A tryptophan is the bulkiest residue of the site considered here, a surface of strands and adjoining loops on dynein light chain Tctex-type 1. The binder was a helical miniprotein of 82 residues.

Target sequence: MEEYHSGDEVAFSPDEASNAVKECIEGVIGGVDYNQNNVNQWTARIVEHSLTQLVKQGKPFKYIVNCAVMQKSGAGLHTANSCYWDTTTDGSCTVRWENRTMYCVVGVFAVAIAL

Starting binder: SMMRRVMLARIQQLRGYWGEPVEGAMRELRRIARSSRTDREMARRLERAIARLRRENPGSDEVQIALVAARSLLEVLVRLSQ

Co-folded model of the target and the binder:
Amino acid sequence: MEEYHSGDEVAFSPDEASNAVKECIEGVIGGVDYNQNNVNQWTARIVEHSLTQLVKQGKPFKYIVNCAVMQKSGAGLHTANSCYWDTTTDGSCTVRWENRTMYCVVGVFAVAIAL
Amino acid sequence: SMMRRVMLARIQQLRGYWGEPVEGAMRELRRIARSSRTDREMARRLERAIARLRRENPGSDEVQIALVAARSLLEVLVRLSQ
């Protein structure tokens, strides 16, 4: 018997993705102030951890994850991207995060893979 | 096109999250994405507009981060289209 879901379990869930990303942001930069020497590493780690958590959800998607961190003084802005891509976007979410010294914005774009 | 759909979705997300401070900039990017005939044309126009809007809004953190987020996604989409 084929296991089927009406799209509930395999559909992209903005809430699940947002929560996973928020936890990744907090884990990497939640306890630190902006530091120009570390921000490239932080954005890469946020992207990597976010992708790992999204893939662990086991849903049939490929993901683009984009992370931008900007110092609140307006001087230091850094980004990182990681992509598992095809031609159709089936869901997306954006997570906005901030602390006293910086903003972080992560975008997730999910593309369904058919089997 | 996929580039157009993804860029429009991103523009809408950034407008929704940052609100009024970025509304003018996002409206211009949306206009460009809707009115461009090809992905190549759209990418060139968006790149120029983002660069100009960043120069015109140096004191707005919200505008700067929204525009860099849009530029970063555009760069990924262009690379994927090659």

Every structure and every gain or loss in binding described here was computed, and none was checked by experiment. Each variant was made from the best design so far and compared with it, and its swaps were carried forward only if it ranked better.

The first variant carried L73R, which put a long, charged side chain in place of a leucine on binder helix 4. The starting design had no reliable placement on the target, so Leu73 had no assignable partners. The variant ranked worse and was set aside. It could not be placed reliably either, leaving no contacts to explain the result.

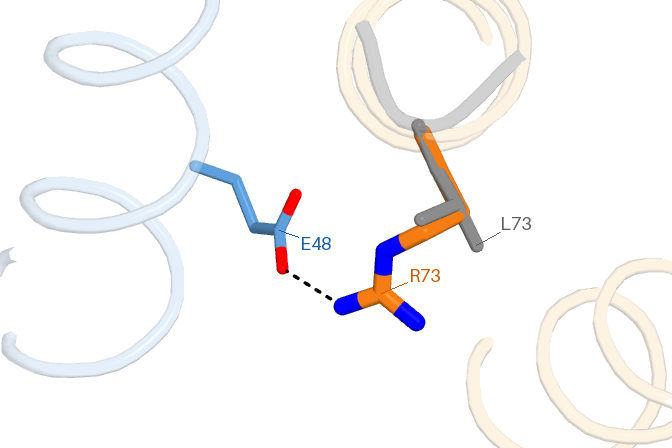
L73R near target Glu48, with the old binder laid onto the new pose, the old side chain in gray, the new one in orange and the target in blue. Each close-up shows one of several predicted models, with close polar atoms joined by dashes; only those that persist from model to model count as bonds in the text.

R10F on helix 1 and I65V on helix 4 came together, again with the old residues' partners unknown. The predicted effect was positive, and both swaps were kept. The binder now took a definite position, with Phe10 against target Phe109 and Val65 against target Met70 and Tyr103. Both pairings plausibly buried nonpolar surface, though neither swap could be credited alone.

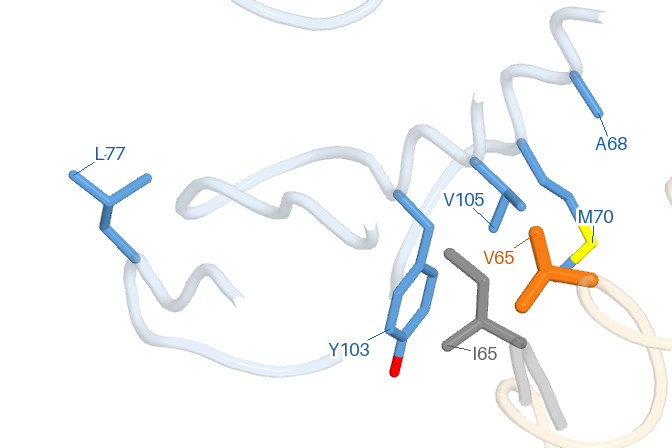
I65V among target Ala68, Met70, Leu77, Tyr103 and Val105.

The next variant combined W18F on helix 1 with V68I on helix 4. Binder Trp18 had rested against target Arg96, while Val68 had no consistent partner. This design ranked far better and became the best design so far. Phe18 kept Arg96 and added target Val105, and Ile68 reached target Met70. Elsewhere, binder Phe10 met target Thr94, and binder Tyr17 gained contact with target Tyr84 and a hydrogen bond to the Thr94 backbone, while binder Gln13 left target Cys93. The pair may have let helix 1 settle more closely on the strands.

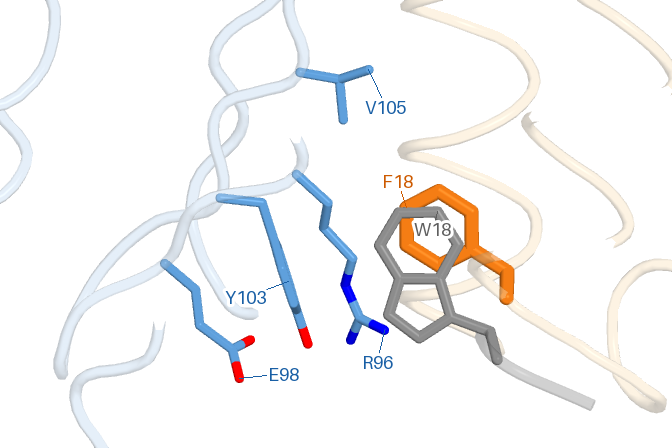
W18F beside target Arg96, Glu98, Tyr103 and Val105.

D61L replaced an aspartate on helix 4 that lay against target Met70, Ser73 and Tyr103, hydrogen bonding to Tyr103 and to both the side chain and backbone of Ser73. The variant was predicted to bind far more weakly. No dependable bound arrangement remained. Leucine resembles aspartate in outline, but its side chain cannot accept hydrogen bonds, so the swap probably removed a polar anchor.

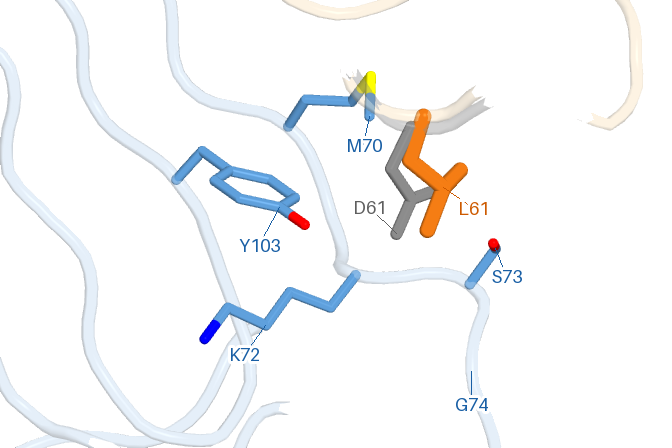
D61L near target Met70, Lys72, Ser73 and Tyr103, with the variant laid onto the earlier design's pose.

D61L was then paired with L77W, changing both that aspartate and a helix 4 leucine that touched target Ile64. The predicted effect was strongly negative, and the binder's position became uncertain. Since D61L alone had been enough for such a loss, the variant revealed little about the tryptophan.

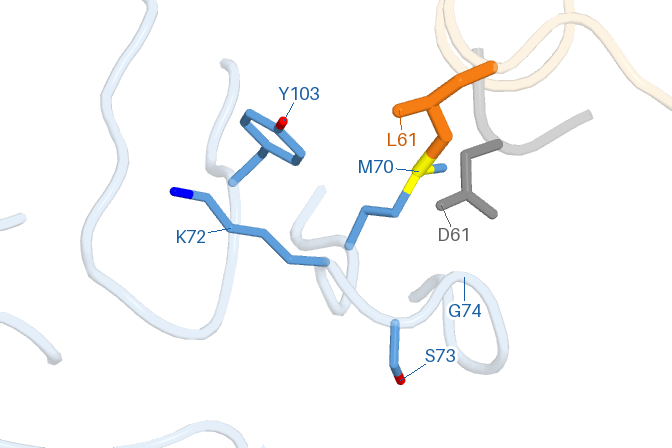
D61L with target Met70, Lys72, Ser73, Gly74 and Tyr103.

Another variant joined D61M to L80Y. Binder Asp61 had bonded to target Ser73 and Tyr103, and binder Leu80, toward the other end of helix 4, had leaned on target Ile64. The pair ranked far worse and gave no trustworthy complex. Methionine is a poor substitute for a carboxylate's hydrogen bonding, which could account for the loss, although the tyrosine may have contributed.

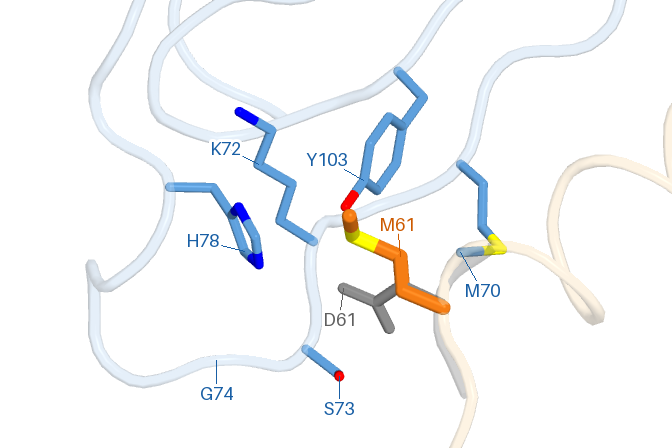
D61M near target Met70, Ser73, His78 and Tyr103, with the variant laid onto the earlier design's pose.

V76F and L77I altered neighbors on helix 4, where Val76 had contacted target Asn66 and Leu77 target Ile64. Predicted binding was much weaker, and the new contacts could not be read with confidence. The phenyl ring may have crowded the target strand, or isoleucine, which branches closer to the backbone than leucine, may have fitted poorly.

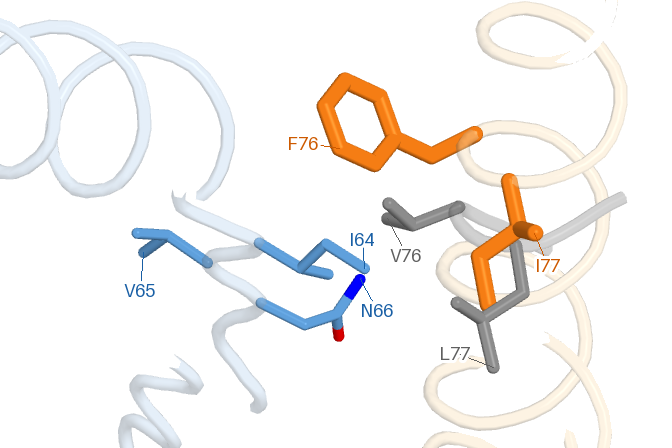
V76F and L77I opposite target Ile64, Val65 and Asn66.

Also on helix 4, Q64M was combined with L73F. Binder Gln64 had lain against target Met70, and binder Leu73 against target Asn66 and Phe109. This variant ranked far worse, with no settled placement. One possibility is that a rigid ring did not fit the space leucine had occupied, but its effect could not be separated from that of the methionine.

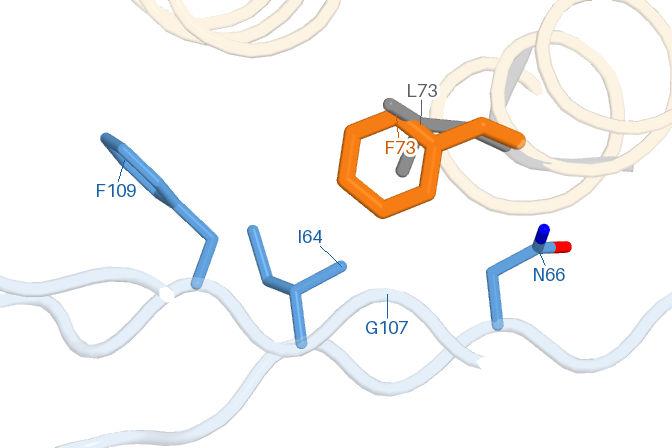
L73F among target Ile64, Asn66, Gly107 and Phe109.

F10V shortened the helix 1 side chain that touched target Thr94 and Phe109. The predicted effect of this single swap was large and negative. The binder no longer docked in a reliable way. Valine is nonpolar too, so greasiness alone seemed insufficient: the position probably needed the reach and broad face of the ring, and valine also suits a helix less well.

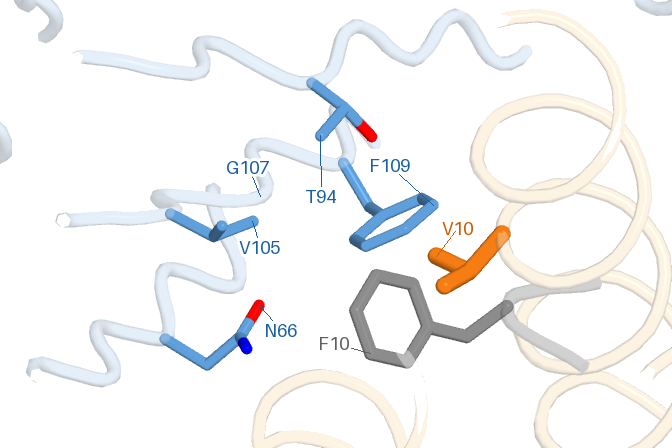
F10V near target Asn66, Thr94, Val105, Gly107 and Phe109.

Y17L changed a helix 1 tyrosine that contacted target Tyr84, Trp85, Asp86, Thr94 and Arg96 and hydrogen bonded to the backbones of Trp85, Asp86 and Thr94. The variant was predicted to bind more tightly and became the best design so far. Leu17 kept the same neighbors and the bond from its own backbone to Arg96, but gave up the side-chain hydrogen bonds, while binder Gln13 regained target Cys93. Burying a hydroxyl costs its interactions with water, and the tyrosine's bonds may not have repaid that cost.

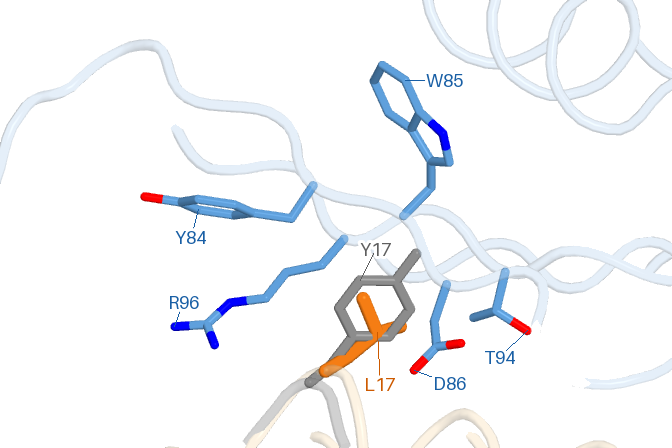
Y17L against target Tyr84, Trp85, Asp86, Thr94 and Arg96.

On this new background, D61V put a small branched residue where the aspartate had touched target Met70 and bonded to target Ser73 and Tyr103. It ranked far worse. Val61 touched only Tyr103 and made no hydrogen bonds to the target. Although binder Val6 picked up target Trp85, binder Leu17 lost target Tyr84, binder Leu77 lost target Ile64, and the backbone of binder Ala69 lost its bond to target Asn66. Such distant changes suggested that the aspartate helped align the whole interface.

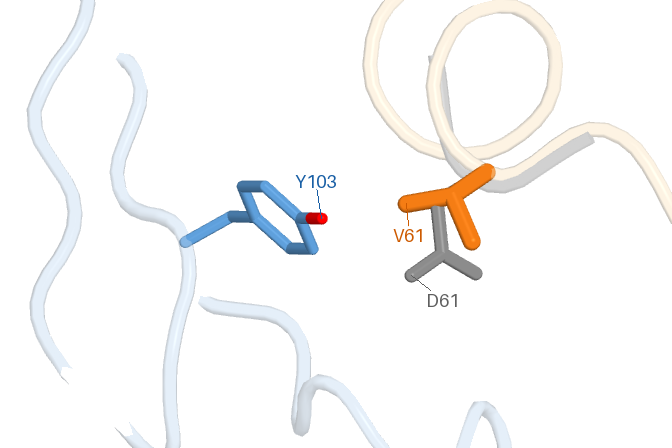
D61V beside target Tyr103, with the old binder laid onto the new pose.

Q13E exchanged an amide for a carboxylate on helix 1. Gln13 had contacted target Asp86, Cys93 and Thr94, with hydrogen bonds to the side chains and backbones of target Ser92 and Thr94. The ranking was essentially unchanged, so glutamine stayed. Glu13 lay against target Tyr84, Trp85, Cys93 and Thr94 and kept the bonds to the hydroxyls, though not those to the backbone. Accepting bonds from the hydroxyls may have been sufficient.

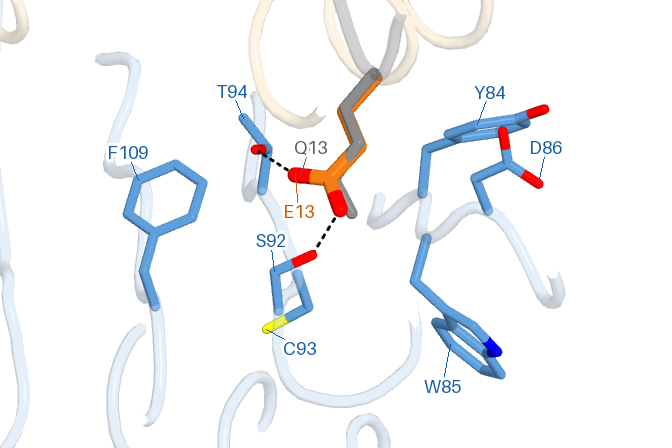
Q13E among target Tyr84, Trp85, Asp86, Ser92, Cys93 and Thr94.

V65K and V76M lengthened two side chains on helix 4. Val65 had nestled against target Met70 and Tyr103, whereas Val76 now only grazed target Ile64, Val65 and Asn66. The variant was predicted to bind far more weakly, and its placement was unresolved. A lysine charge in a largely nonpolar contact was a plausible cause, though the methionine could not be excluded.

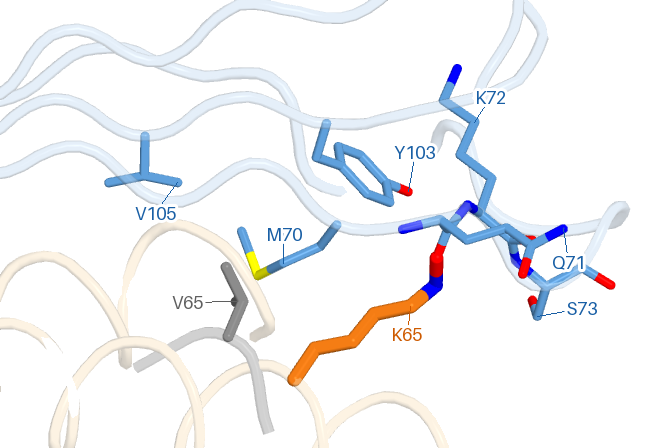
V65K near target Met70, Lys72, Ser73, Tyr103 and Val105.

F10N and L17W were tried together on helix 1, where Phe10 had met target Thr94 and Phe109, and Leu17 the patch formed by target Tyr84, Trp85, Asp86, Thr94 and Arg96. A strongly negative effect was predicted. Asn10 retained only Phe109. Trp17 kept Thr94 and Arg96, bonded to the Thr94 backbone and reached target Ser82, but left the rest of the patch. Binder Ala9 also gained target Phe109, and binder Ser72 bonded to the backbone of target Cys67. Given the F10V result, losing the ring at position 10 may have outweighed these additions, though the tryptophan could also have hurt.

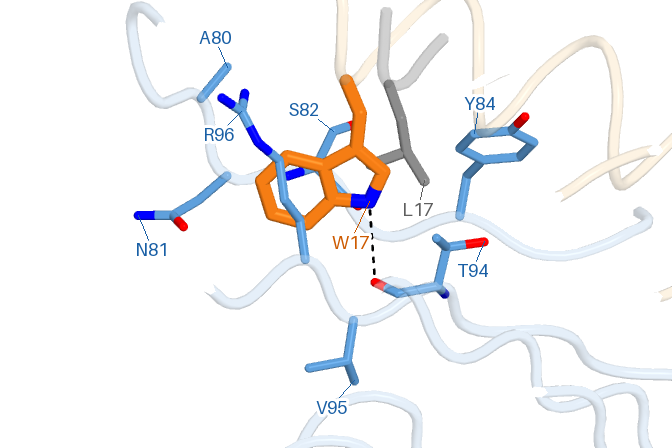
L17W with target Ser82, Tyr84, Thr94 and Arg96.

Q13N shortened the binder amide that bonded to target Ser92 and Thr94. The predicted effect was neutral, and the swap was not kept. Asn13 touched target Tyr84 and Thr94 and held the hydroxyl bonds without the backbone ones, while binder Phe10 gained target Gly107. As with glutamate, reaching the hydroxyls appeared to matter more than the exact side chain.

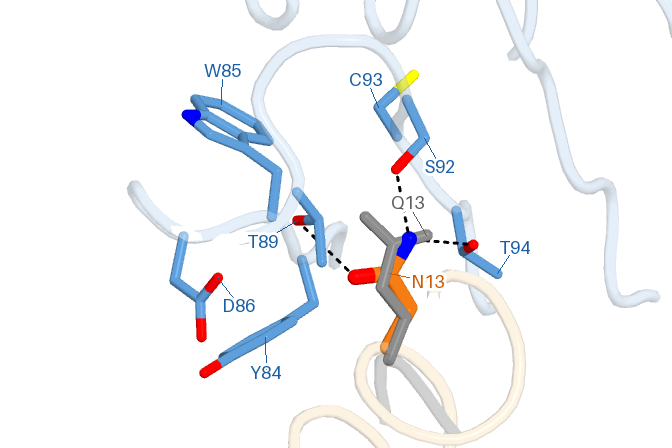
Q13N near target Tyr84, Asp86, Ser92, Cys93 and Thr94.

L17G removed the side chain covering the target patch around Trp85, and its companion L73M replaced the binder leucine against target Asn66 and Phe109. The variant ranked about level with the best design so far, which was retained. Gly17 kept only its backbone bond to target Arg96, and Met73 touched target Asn66 and Gly107. Binder Phe10 also reached those last two residues, and binder Ala9 met target Phe109. Either this repacking compensated, or the side chain at position 17 contributed less than its contacts implied.

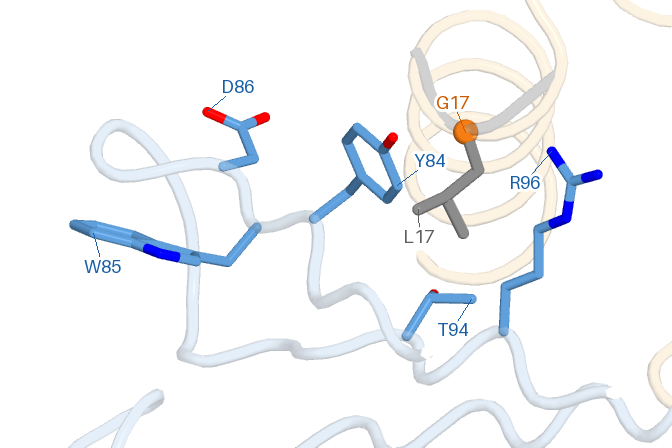
L17G opposite target Tyr84, Trp85, Asp86, Thr94 and Arg96.

Q13E returned alongside A69S. Binder Gln13 had bonded to target Ser92 and Thr94, while Ala69 on helix 4 touched target Val105 and bonded through its backbone to target Asn66. Predicted binding hardly moved, and neither swap was adopted. Ser69 reproduced the alanine's contacts, Glu13 again bonded to the hydroxyls, and binder Ser72 gained a bond to the target Cys67 backbone. Serine was presumably small enough to fit.

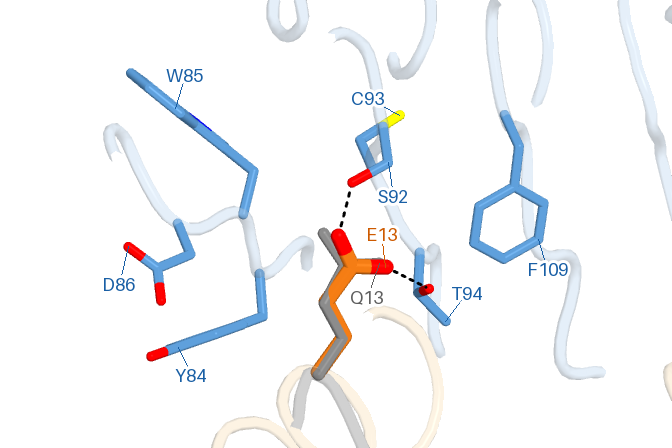
Q13E with target Tyr84, Ser92, Cys93 and Thr94.

G16S and I68V changed a helix 1 glycine that brushed target Asp86 and the helix 4 isoleucine resting on target Met70. The variant ranked about the same and was not carried forward. Ser16 found no lasting partner, Val68 only skimmed target Ala68 and Met70, and binder Asp61 lost its contact with Met70. That valine could return at little cost hinted that W18F had supplied much of the earlier joint gain, although no variant isolated it.

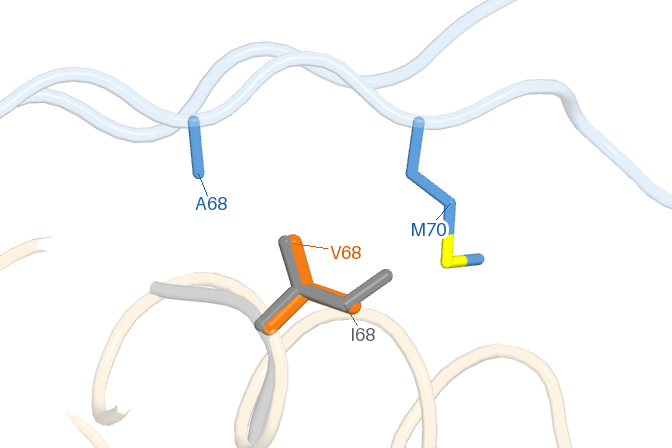
I68V beside target Ala68 and Met70.

The best design overall was therefore the one reached with Y17L, carrying R10F, Y17L, W18F, I65V and V68I. It ranked far better than the start, and its interface was predicted with confidence.

Final binder: SMMRRVMLAFIQQLRGLFGEPVEGAMRELRRIARSSRTDREMARRLERAIARLRRENPGSDEVQVALIAARSLLEVLVRLSQ

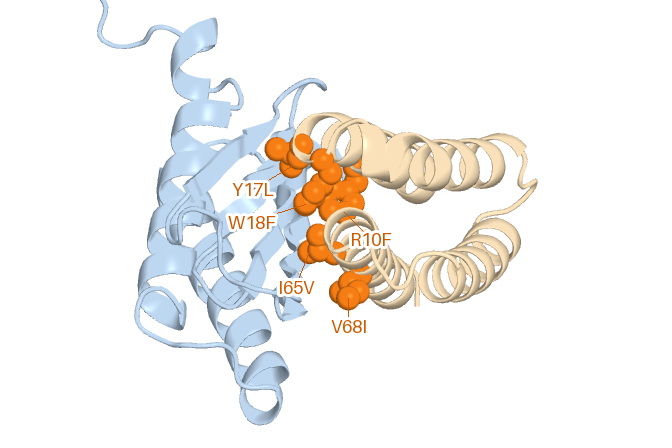
The whole final complex, with the target in pale blue, the binder in pale orange and the side chains that differ from the start as orange spheres.

Taken together, the predictions favored a binder that laid helices 1 and 4 on the target's strands, with mostly nonpolar contacts and well-placed polar ones. On helix 1, they favored phenylalanine at position 10, against target Thr94 and Phe109, and the best design had another at 18, against target Arg96 and Val105. Binder position 13 accepted glutamine, glutamate or asparagine, each able to bond to target Ser92 and Thr94. At position 17, leucine was preferred to tyrosine, although glycine was tolerated alongside L73M.

On helix 4, the clearest preference was for aspartate at 61, hydrogen bonded to target Ser73 and Tyr103. The favored designs had valine at 65 and isoleucine or valine at 68 near target Met70, a small residue at 69, leucine or methionine at 73, and leucines at 77 and 80 against target Ile64. Above all, the predictions argued against a nonpolar residue at 61 or a small one at 10. Less certainly, because the swaps came in pairs, they also argued against a charge at 65 and large rings at 73 or 76.